Side-chain preferences of a minibinder directed at a Comamonas deoxynucleotide monophosphate kinase

The starting design is a helical minibinder of 77 residues that rests its first two helices against deoxynucleotide monophosphate kinase from Comamonas.

Target sequence: MHQTHKLTPVLLGITGLANAGKDTLAQLLATHCGARTMAFSDGIYAEVAEAFDCTITDLALRNTKEQPQPWLALVHCRDVAFVQRIQDHCAAQGHALDLMAARSPRTILEWWGTEYRRHQNPAYWVNTVRQRIQRLRSVGCKMPIVISDVRKPDEAAMLRELGGHLWRITRPGSEVQTGHATSTTGQEFAPDLTLINCHDIAHLQGLALVHWGELVQKAHTNKPRHRVVEAASSDSIGEQLH

Starting design: GLTLAESLNIAYQIKEKFKRAARADVGGDEALFPTYADYFYAFYEEMFAGGRATDDDDEQAAMVADLIAEIRRLEGL

Here is the predicted structure of the unmutated complex.
Amino acid sequence: MHQTHKLTPVLLGITGLANAGKDTLAQLLATHCGARTMAFSDGIYAEVAEAFDCTITDLALRNTKEQPQPWLALVHCRDVAFVQRIQDHCAAQGHALDLMAARSPRTILEWWGTEYRRHQNPAYWVNTVRQRIQRLRSVGCKMPIVISDVRKPDEAAMLRELGGHLWRITRPGSEVQTGHATSTTGQEFAPDLTLINCHDIAHLQGLALVHWGELVQKAHTNKPRHRVVEAASSDSIGEQLH
Amino acid sequence: GLTLAESLNIAYQIKEKFKRAARADVGGDEALFPTYADYFYAFYEEMFAGGRATDDDDEQAAMVADLIAEIRRLEGL
């Protein structure tokens, strides 16, 4: 019997502000725990790269991300529906779209992710990641999966539906005390665990490995068919002196 | 004029002809191809400004050949 009685591979979402250390934590888990990392944004990069016949690296380079690139002029896009959608968007605002204008990777990615795909279907990116996880499970992949950029309640809900766990990472002093929009990340859903990233990378690695071990051990020892998964207690770890 | 789909298809056809001709021109020296690509994108707006886009296969090939020759002249090849 090669199915049904195996433990579901670990699925973990990471949430937190941009400077909290989400990518560092995901990389530590990939390196030391054999986790496969994913992001909700991966699909945007992949689809744009295909449409413009370029690489994901071309779109992600920090030094060009904000700079108009001639190879990202809309005339060079293979996806007619995308270009038509952006043309309709501009026309509704009374502007003709210049197909020859150089565009930044940032602009193209934002148009693709929001004005194109989420305009068609608000759940487009959530469904893309759900399907990717389900495909891996259907072929028997046992690698843990870590989603590095959980930001929205529907993303968190999708991970919970798949039996996933949620960790928040915070860095003291990294919160921006401005308007409501910048203070609402993570208020819309509760994590199972909050990691305070207030020391060096070796300390973060130690925290990650301890809590990862606890997560894996619970998955192996508590697997009834209809069991309600109890959320881990929020630990008030307090400030670490090390 | 051209529809949106026709404009994008013409641009794709010319880009694909250029890529094939440029790869043939550089031979096995793959290190030169990025330079040819940079010239293509830099010249594209100038070459096609004013509605000079064409769906004629022979005219597209001639435009590509002229661009390759100009790149060689500018690079001293």
């Amino acid at each position: 019997m090669h199915q049904t009685h195996k433990l579901t591979p670990v699925l973990l979402g990471i949430t937190g502000l941009a400077n909290a250390g989400k990518d560092t934590l995901a990389q530590l888990l990939a390196t030391h725990c054999g986790a496969r990392t994913m992001a909700f944004s991966d699909g945007i990069y992949a689809e744009v790269a295909e449409a413009f016949d370029c690489t994901i690296t071309d779109l992600a380079l920090r030094n060009t991300k904000e700079q108009p690139q001639p190879w990202l002029a809309l005339v060079h896009c293979r996806d007619v529906a995308f270009v038509q959608r952006i043309q309709d968007h501009c026309a509704a605002q009374g502007h003709a779209l210049d197909l020859m204008a150089a565009r930044s990777p940032r602009t193209i990615l934002e148009w693709w992710g929001t004005e194109y795909r989420r305009h068609q279907n608000p759940a487009y990116w959530v469904n893309t990641v759900r399907q990717r996880i389900q495909r891996l499970r259907s072929v028997g992949c046992k690698m843990p999966i870590v989603i590095s950029d959980v930001r929205k309640p529907d993303e968190a809900a999708m991970l919970r539906e798949l039996g996933g766990h949620l960790w928040r990472i915070t860095r003291p002093g990294s919160e921006v005390q401005t308007g409501h929009a910048t203070s609402t990340t993570g208020q819309e859903f509760a994590p199972d665990l909050t990691l305070i990233n207030c020391h060096d990378i070796a300390h973060l690695q130690g925290l990650a490995l301890v809590h990862w071990g606890e997560l894996v051990q619970k998955a192996h020892t508590n697997k009834p068919r209809h069991r309600v998964v109890e959320a881990a207690s929020s630990d008030s770890i307090g400030e670490q002196l090390h | 004029g051209l529809t949106l789909a026709e404009s994008l298809n013409i641009a794709y056809q010319i880009k694909e002809k250029f890529k094939r001709a440029a790869r043939a021109d550089v031979g096995g020296d793959e290190a030169l191809f990025p330079t040819y690509a940079d010239y293509f994108y830099a010249f594209y707006e100038e070459m096609f400004a004013g509605g000079r886009a064409t769906d004629d296969d022979d005219e597209q090939a001639a435009m590509v050949a002229d661009l390759i020759a100009e790149i060689r002249r500018l690079e001293g090849l």

On the binder's first helix, Leu4, Ala5, Leu8 and Ala11 cover a largely nonpolar target patch formed by Val75, Val80, Val83, Gln84 and Leu99. Further along, Tyr12 lies against target Arg78, and Lys19 forms a salt bridge with target Asp53, which is also near the like charge of binder Glu16. From the second helix, Tyr41, Tyr44 and Glu45 together meet target Pro70, Trp71, Val75, His76 and Met100. All structures and outcomes here come from computation, not experiment. Each design is made from, and compared with, the best so far, called the reference, and all mutations are in the binder.

The first design changes glycine 50 to serine, at a second-helix site with no stable target contact. The change is predicted to help, and this design becomes the reference. Ser50 makes no stable contact either, so the interface does not explain the gain; replacing a flexible glycine may steady the helix.

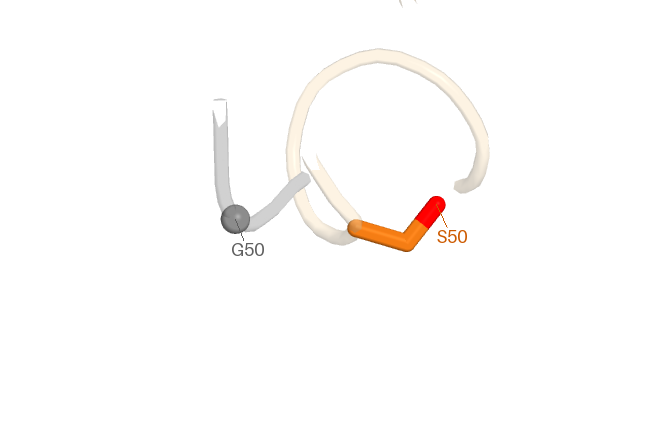
Glycine 50 to serine, with the old side chain gray and the new one orange; target residues, blue in close-ups, are too distant to appear here. In every panel, a dashed line is a polar contact in that particular model; a bond that most other predictions lack is treated as absent in the text.

The next design combines alanine 5 to glycine with leucine 8 to tyrosine. Ala5 grazes target Val80, while Leu8 sits among target Val75, Val80 and Val83. Modelled with the target, the variant appears a much weaker binder. It has no reliable placement. Tyrosine may be too large for the valine cluster, and glycine may loosen the helix, but their effects cannot be separated.

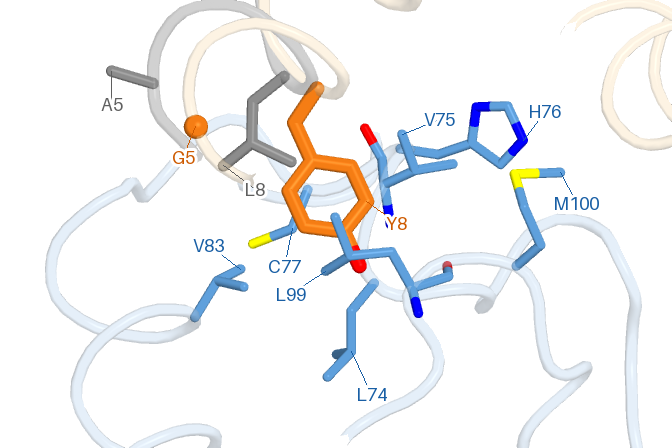
Leucine 8 to tyrosine and alanine 5 to glycine, overlaid on the reference pose near target Val75, Cys77 and Val83.

Leucine 4 to glutamine alters a side chain lying against target Val83, Gln84 and Leu99. Following this mutation, predicted binding is greatly impaired. The binder's position becomes uncertain, plausibly because a polar amide is costly to bury against valine and leucine.

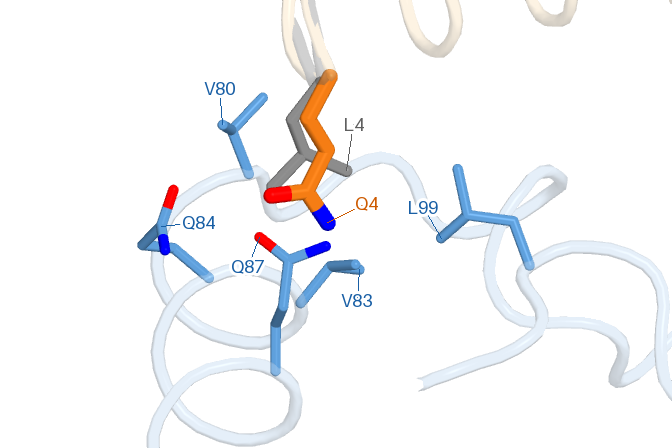
Leucine 4 to glutamine, overlaid on the reference pose beside target Val83, Gln84 and Leu99.

Glutamate 45 to lysine reverses the charge of a second-helix residue resting on target Met100. The mutation is expected to weaken the complex severely. No dependable arrangement emerges, and the original contact with an uncharged methionine does not explain why.

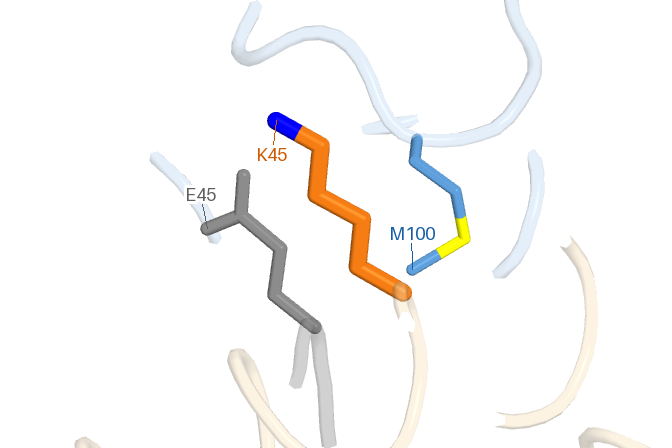
Glutamate 45 to lysine, beside target Met100.

Another design pairs leucine 4 to isoleucine with glutamate 45 to lysine. In the reference, Leu4 touches target Val83, Gln84 and Leu99, and Glu45 touches target Met100. The paired change seems to help in the model, and both mutations are carried forward. Ile4 retains target Val83 and Gln84 and exchanges Leu99 for Gln87, while Lys45 only brushes target Met100. Elsewhere, binder Leu8 reaches target Cys77, binder Phe48 meets target Val75, and binder Tyr44 forms a hydrogen bond to target His76. Because Lys45 alone fares badly, isoleucine accounts for the recovery, perhaps by seating the helix differently through its branch near the backbone. Whether lysine contributes anything alongside it remains unknown.

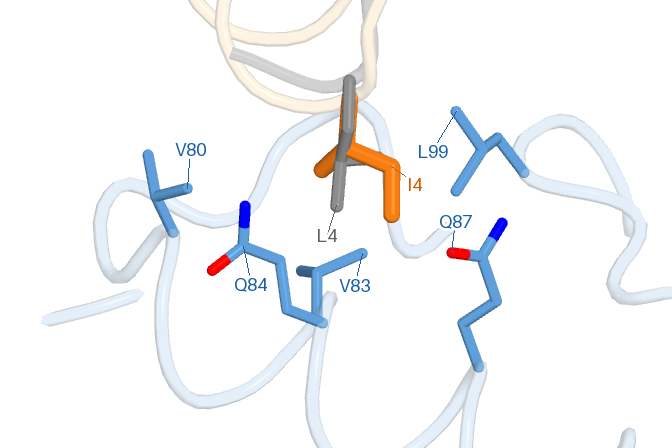
Leucine 4 to isoleucine, with target Val83, Gln84, Gln87 and Leu99.

Isoleucine 4 to lysine is then combined with phenylalanine 48 to leucine. Ile4 contacts target Val83, Gln84 and Gln87, and Phe48 contacts target Val75 and Met100. The modelled variant is seemingly a far weaker binder. It cannot be placed with confidence. A charge at position 4 probably suits the nonpolar patch no better than glutamine does, although losing the ring at 48 may also matter.

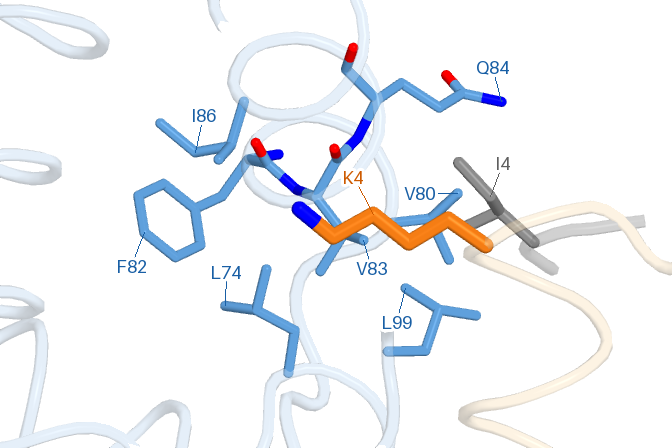
Isoleucine 4 to lysine, overlaid on the reference pose near target Val80, Val83, Gln84 and Leu99.

Tyrosine 41 to arginine replaces a second-helix ring set against target Pro70, Trp71 and His76. After the mutation, the complex shows much poorer computed binding. Of these partners, Arg41 keeps only Pro70. Binder Leu8 and Ala11 also lose target Cys77 and Val75, respectively, and the hydrogen bond from binder Tyr44 disappears. A flexible, charged chain probably cannot match the flat face that tyrosine offers to these cyclic side chains.

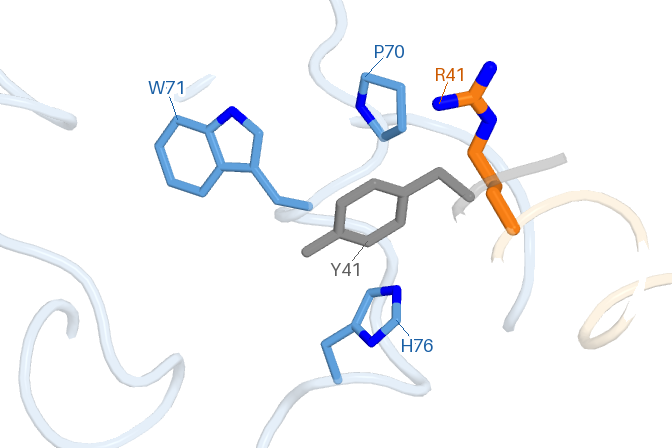
Tyrosine 41 to arginine, with target Pro70, Trp71 and His76.

On the first helix, alanine 5 to asparagine accompanies tyrosine 12 to glutamate. The original residues touch target Val80 and Arg78, respectively. Together, the mutations are expected to weaken the complex greatly. The model finds no trustworthy binding position. Glutamate might in principle pair with arginine, but it removes a broad packing surface, while asparagine brings a polar group toward valine. Either could be responsible.

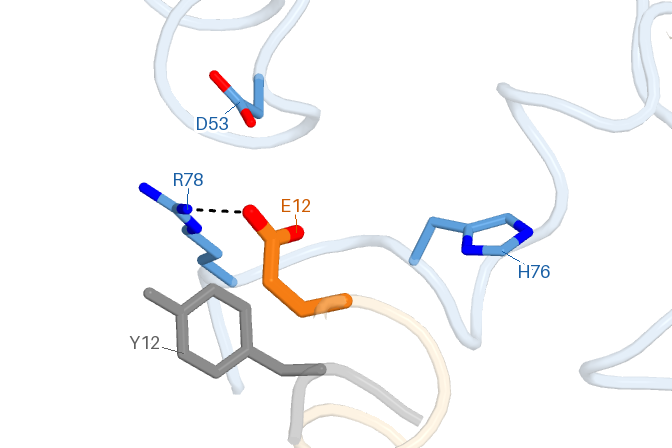
Tyrosine 12 to glutamate, with target Asp53, His76 and Arg78.

Tyrosine 41 to serine puts a small polar residue where the ring meets target Pro70, Trp71 and His76. This change is predicted to hurt badly. Ser41 has no lasting target contact, and the first helix is affected too: Ile4 trades target Gln84 for Leu99, Ala5 loses target Val80, and Leu8 loses target Cys77. With the arginine result, this suggests that the ring helps position the whole binder.

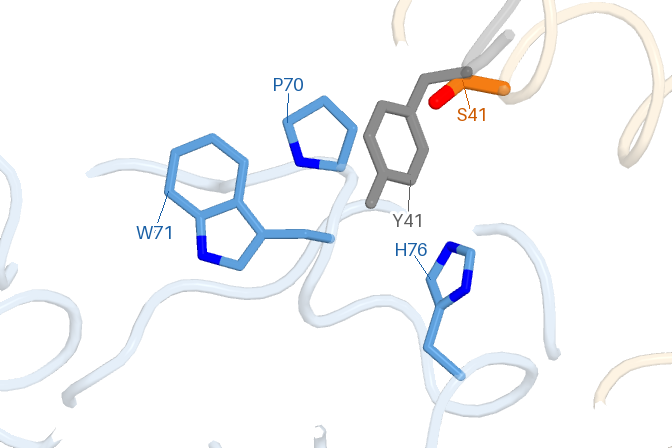
Tyrosine 41 to serine, with target Pro70, Trp71 and His76.

Lysine 15 to isoleucine changes a first-helix residue that only skims target Phe52 and His76. In the modelled complex, the variant looks a much weaker binder. Its placement is unresolved, and such light original contacts hardly explain the loss. The lysine's charge may help offset the nearby acids, binder Glu16 and target Asp53.

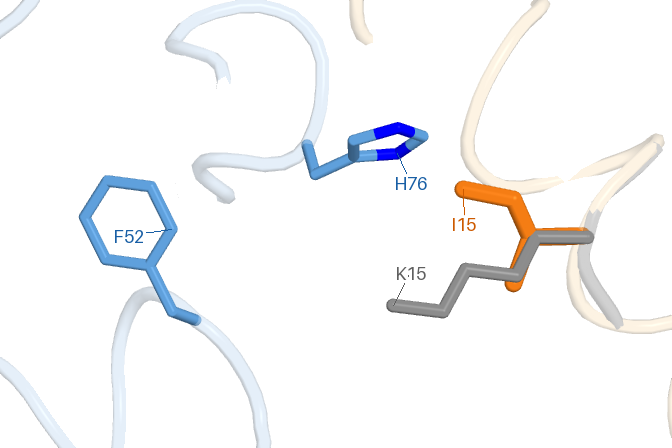
Lysine 15 to isoleucine, overlaid on the reference pose beside target Phe52 and His76.

Alanine 37 to methionine enlarges a second-helix residue with no persistent target contact. Following the mutation, predicted binding improves, and Met37 joins the reference. It too makes no persistent contact, while binder Tyr44 loses its hydrogen bond to target His76 and binder Phe48 leaves target Val75. The contacts do not account for the gain, which may arise from packing within the binder.

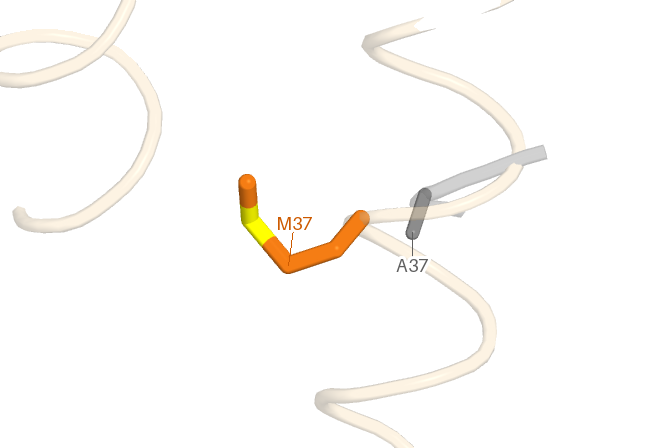
Alanine 37 to methionine, with no target residue near enough to be drawn.

Alanine 5 to isoleucine adds bulk where the first helix touches target Val80. The mutation is expected to weaken the complex. Ile5 keeps that contact, and binder Tyr44 and Phe48 regain the interactions just lost. However, binder Ile4, Leu8 and Lys45 part from target Gln84, Cys77 and Met100, respectively. The larger side chain may act as a wedge where alanine allows a close approach.

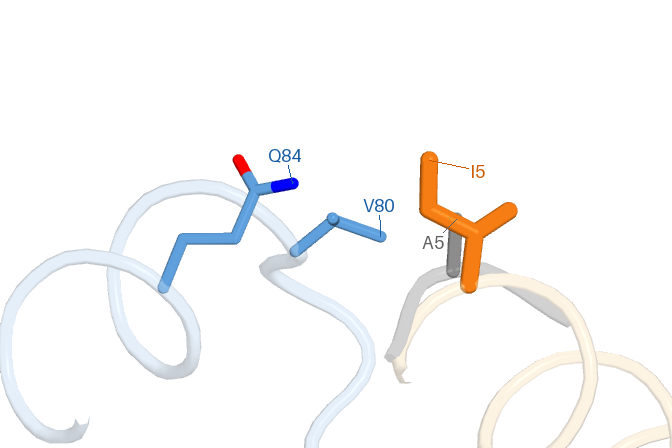
Alanine 5 to isoleucine, with target Val80 and Gln84.

Lysine 19 to arginine preserves the charge of the residue that forms a salt bridge with target Asp53. The change seems to do little to predicted binding, and the reference keeps lysine. Arg19 makes only glancing contact with the aspartate, suggesting that a close salt bridge here is not essential.

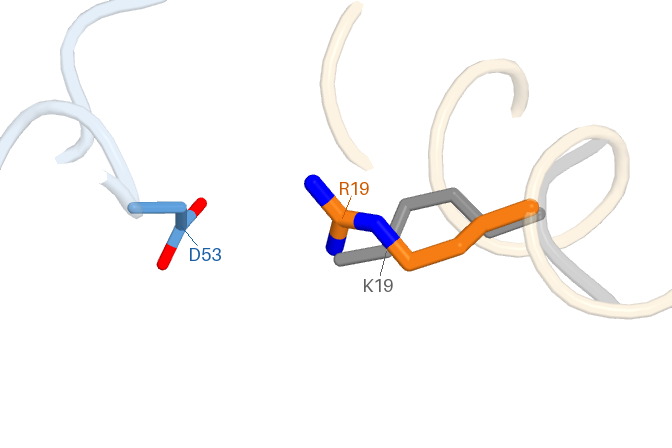
Lysine 19 to arginine, beside target Asp53.

Alanine 11 to threonine and phenylalanine 48 to tryptophan enlarge residues touching target Val75 and Met100, respectively. Modelled with the target, this variant binds about as well as the reference and is not retained. Both contacts persist, Thr11 adds target His76, and Trp48 adds target Val75, which binder Tyr44 no longer touches. The gains and the loss may roughly cancel.

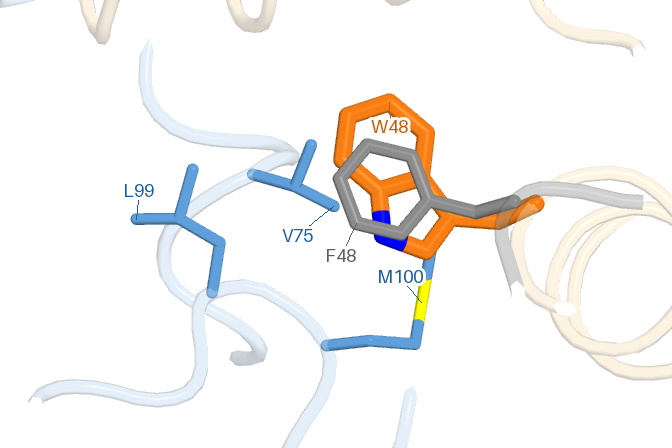
Phenylalanine 48 to tryptophan, with target Val75, Leu99 and Met100.

Tyrosine 12 to phenylalanine is paired with lysine 15 to tyrosine. Tyr12 rests on target Arg78, and Lys15 now lightly touches target Phe52 and Asp53. Following these mutations, computed binding is severely impaired. No well-defined complex results. Losing Lys15 is a plausible cause, given the isoleucine variant, but the missing hydroxyl at position 12 cannot be excluded.

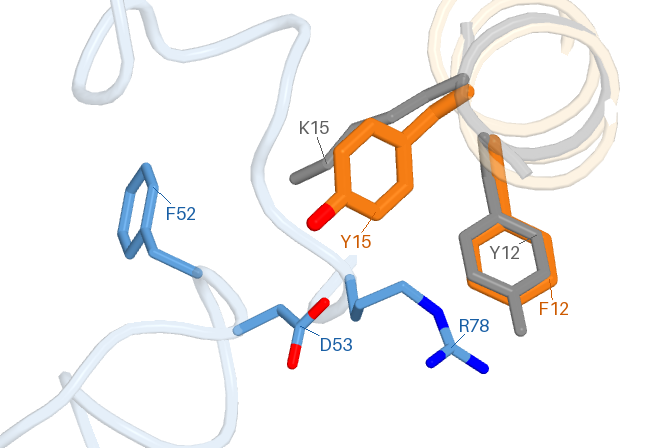
Lysine 15 to tyrosine and tyrosine 12 to phenylalanine, overlaid on the reference pose with target Phe52, Asp53 and Arg78.

Tyrosine 44 to valine is combined with alanine 69 to glutamate. Tyr44 spans target Val75, His76 and Met100, whereas Ala69, on the third helix, has no regular target contact. The pair is expected to leave the complex about as strong as before, and the reference stands. Val44 keeps only target His76, Glu69 does not engage the target, and binder Phe48 regains target Val75, possibly compensating for the lost ring.

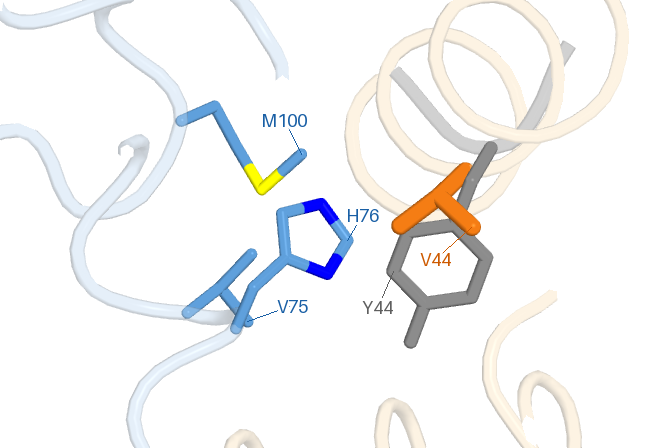
Tyrosine 44 to valine, with target Val75, His76 and Met100.

The best design overall therefore carries leucine 4 to isoleucine, alanine 37 to methionine, glutamate 45 to lysine and glycine 50 to serine. It is predicted to bind far better than the starting design, and its interface is modelled with confidence.

Final design: GLTIAESLNIAYQIKEKFKRAARADVGGDEALFPTYMDYFYAFYKEMFASGRATDDDDEQAAMVADLIAEIRRLEGL

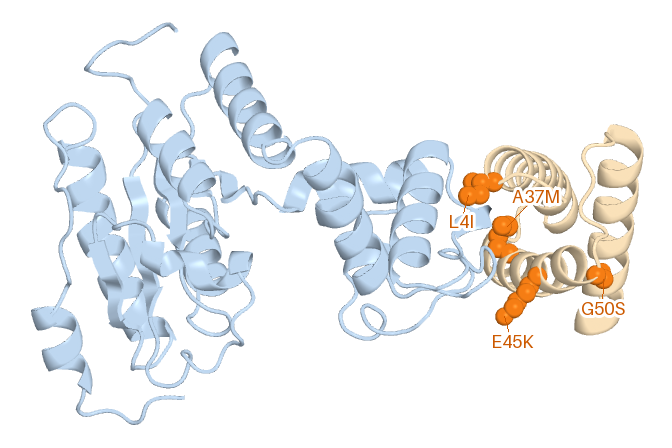
The whole final complex, with the target pale blue, the binder pale orange and the side chains that differ from the start as orange spheres.

The predictions favor a binder that covers target Val75, Val80 and Val83 with aliphatic side chains: isoleucine at 4, leucine at 8 and a small alanine at 5. They also favor a tyrosine ring at 41 against target Pro70, Trp71 and His76, and lysine at 15 near target Phe52 and Asp53. Binder Tyr12 appears worth keeping against target Arg78, although the evidence for it, as for Leu8, comes only from paired mutations. Binder Met37 and Ser50 help without steady target contact, and Lys45 succeeds only in company with Ile4. Positions 11, 19, 44 and 48 tolerate the replacements tested, mostly in pairs. The changes to avoid, on these predictions, are polar or charged residues at 4, added bulk at 5, removal of the ring at 41 and hydrophobic replacement of the lysine at 15.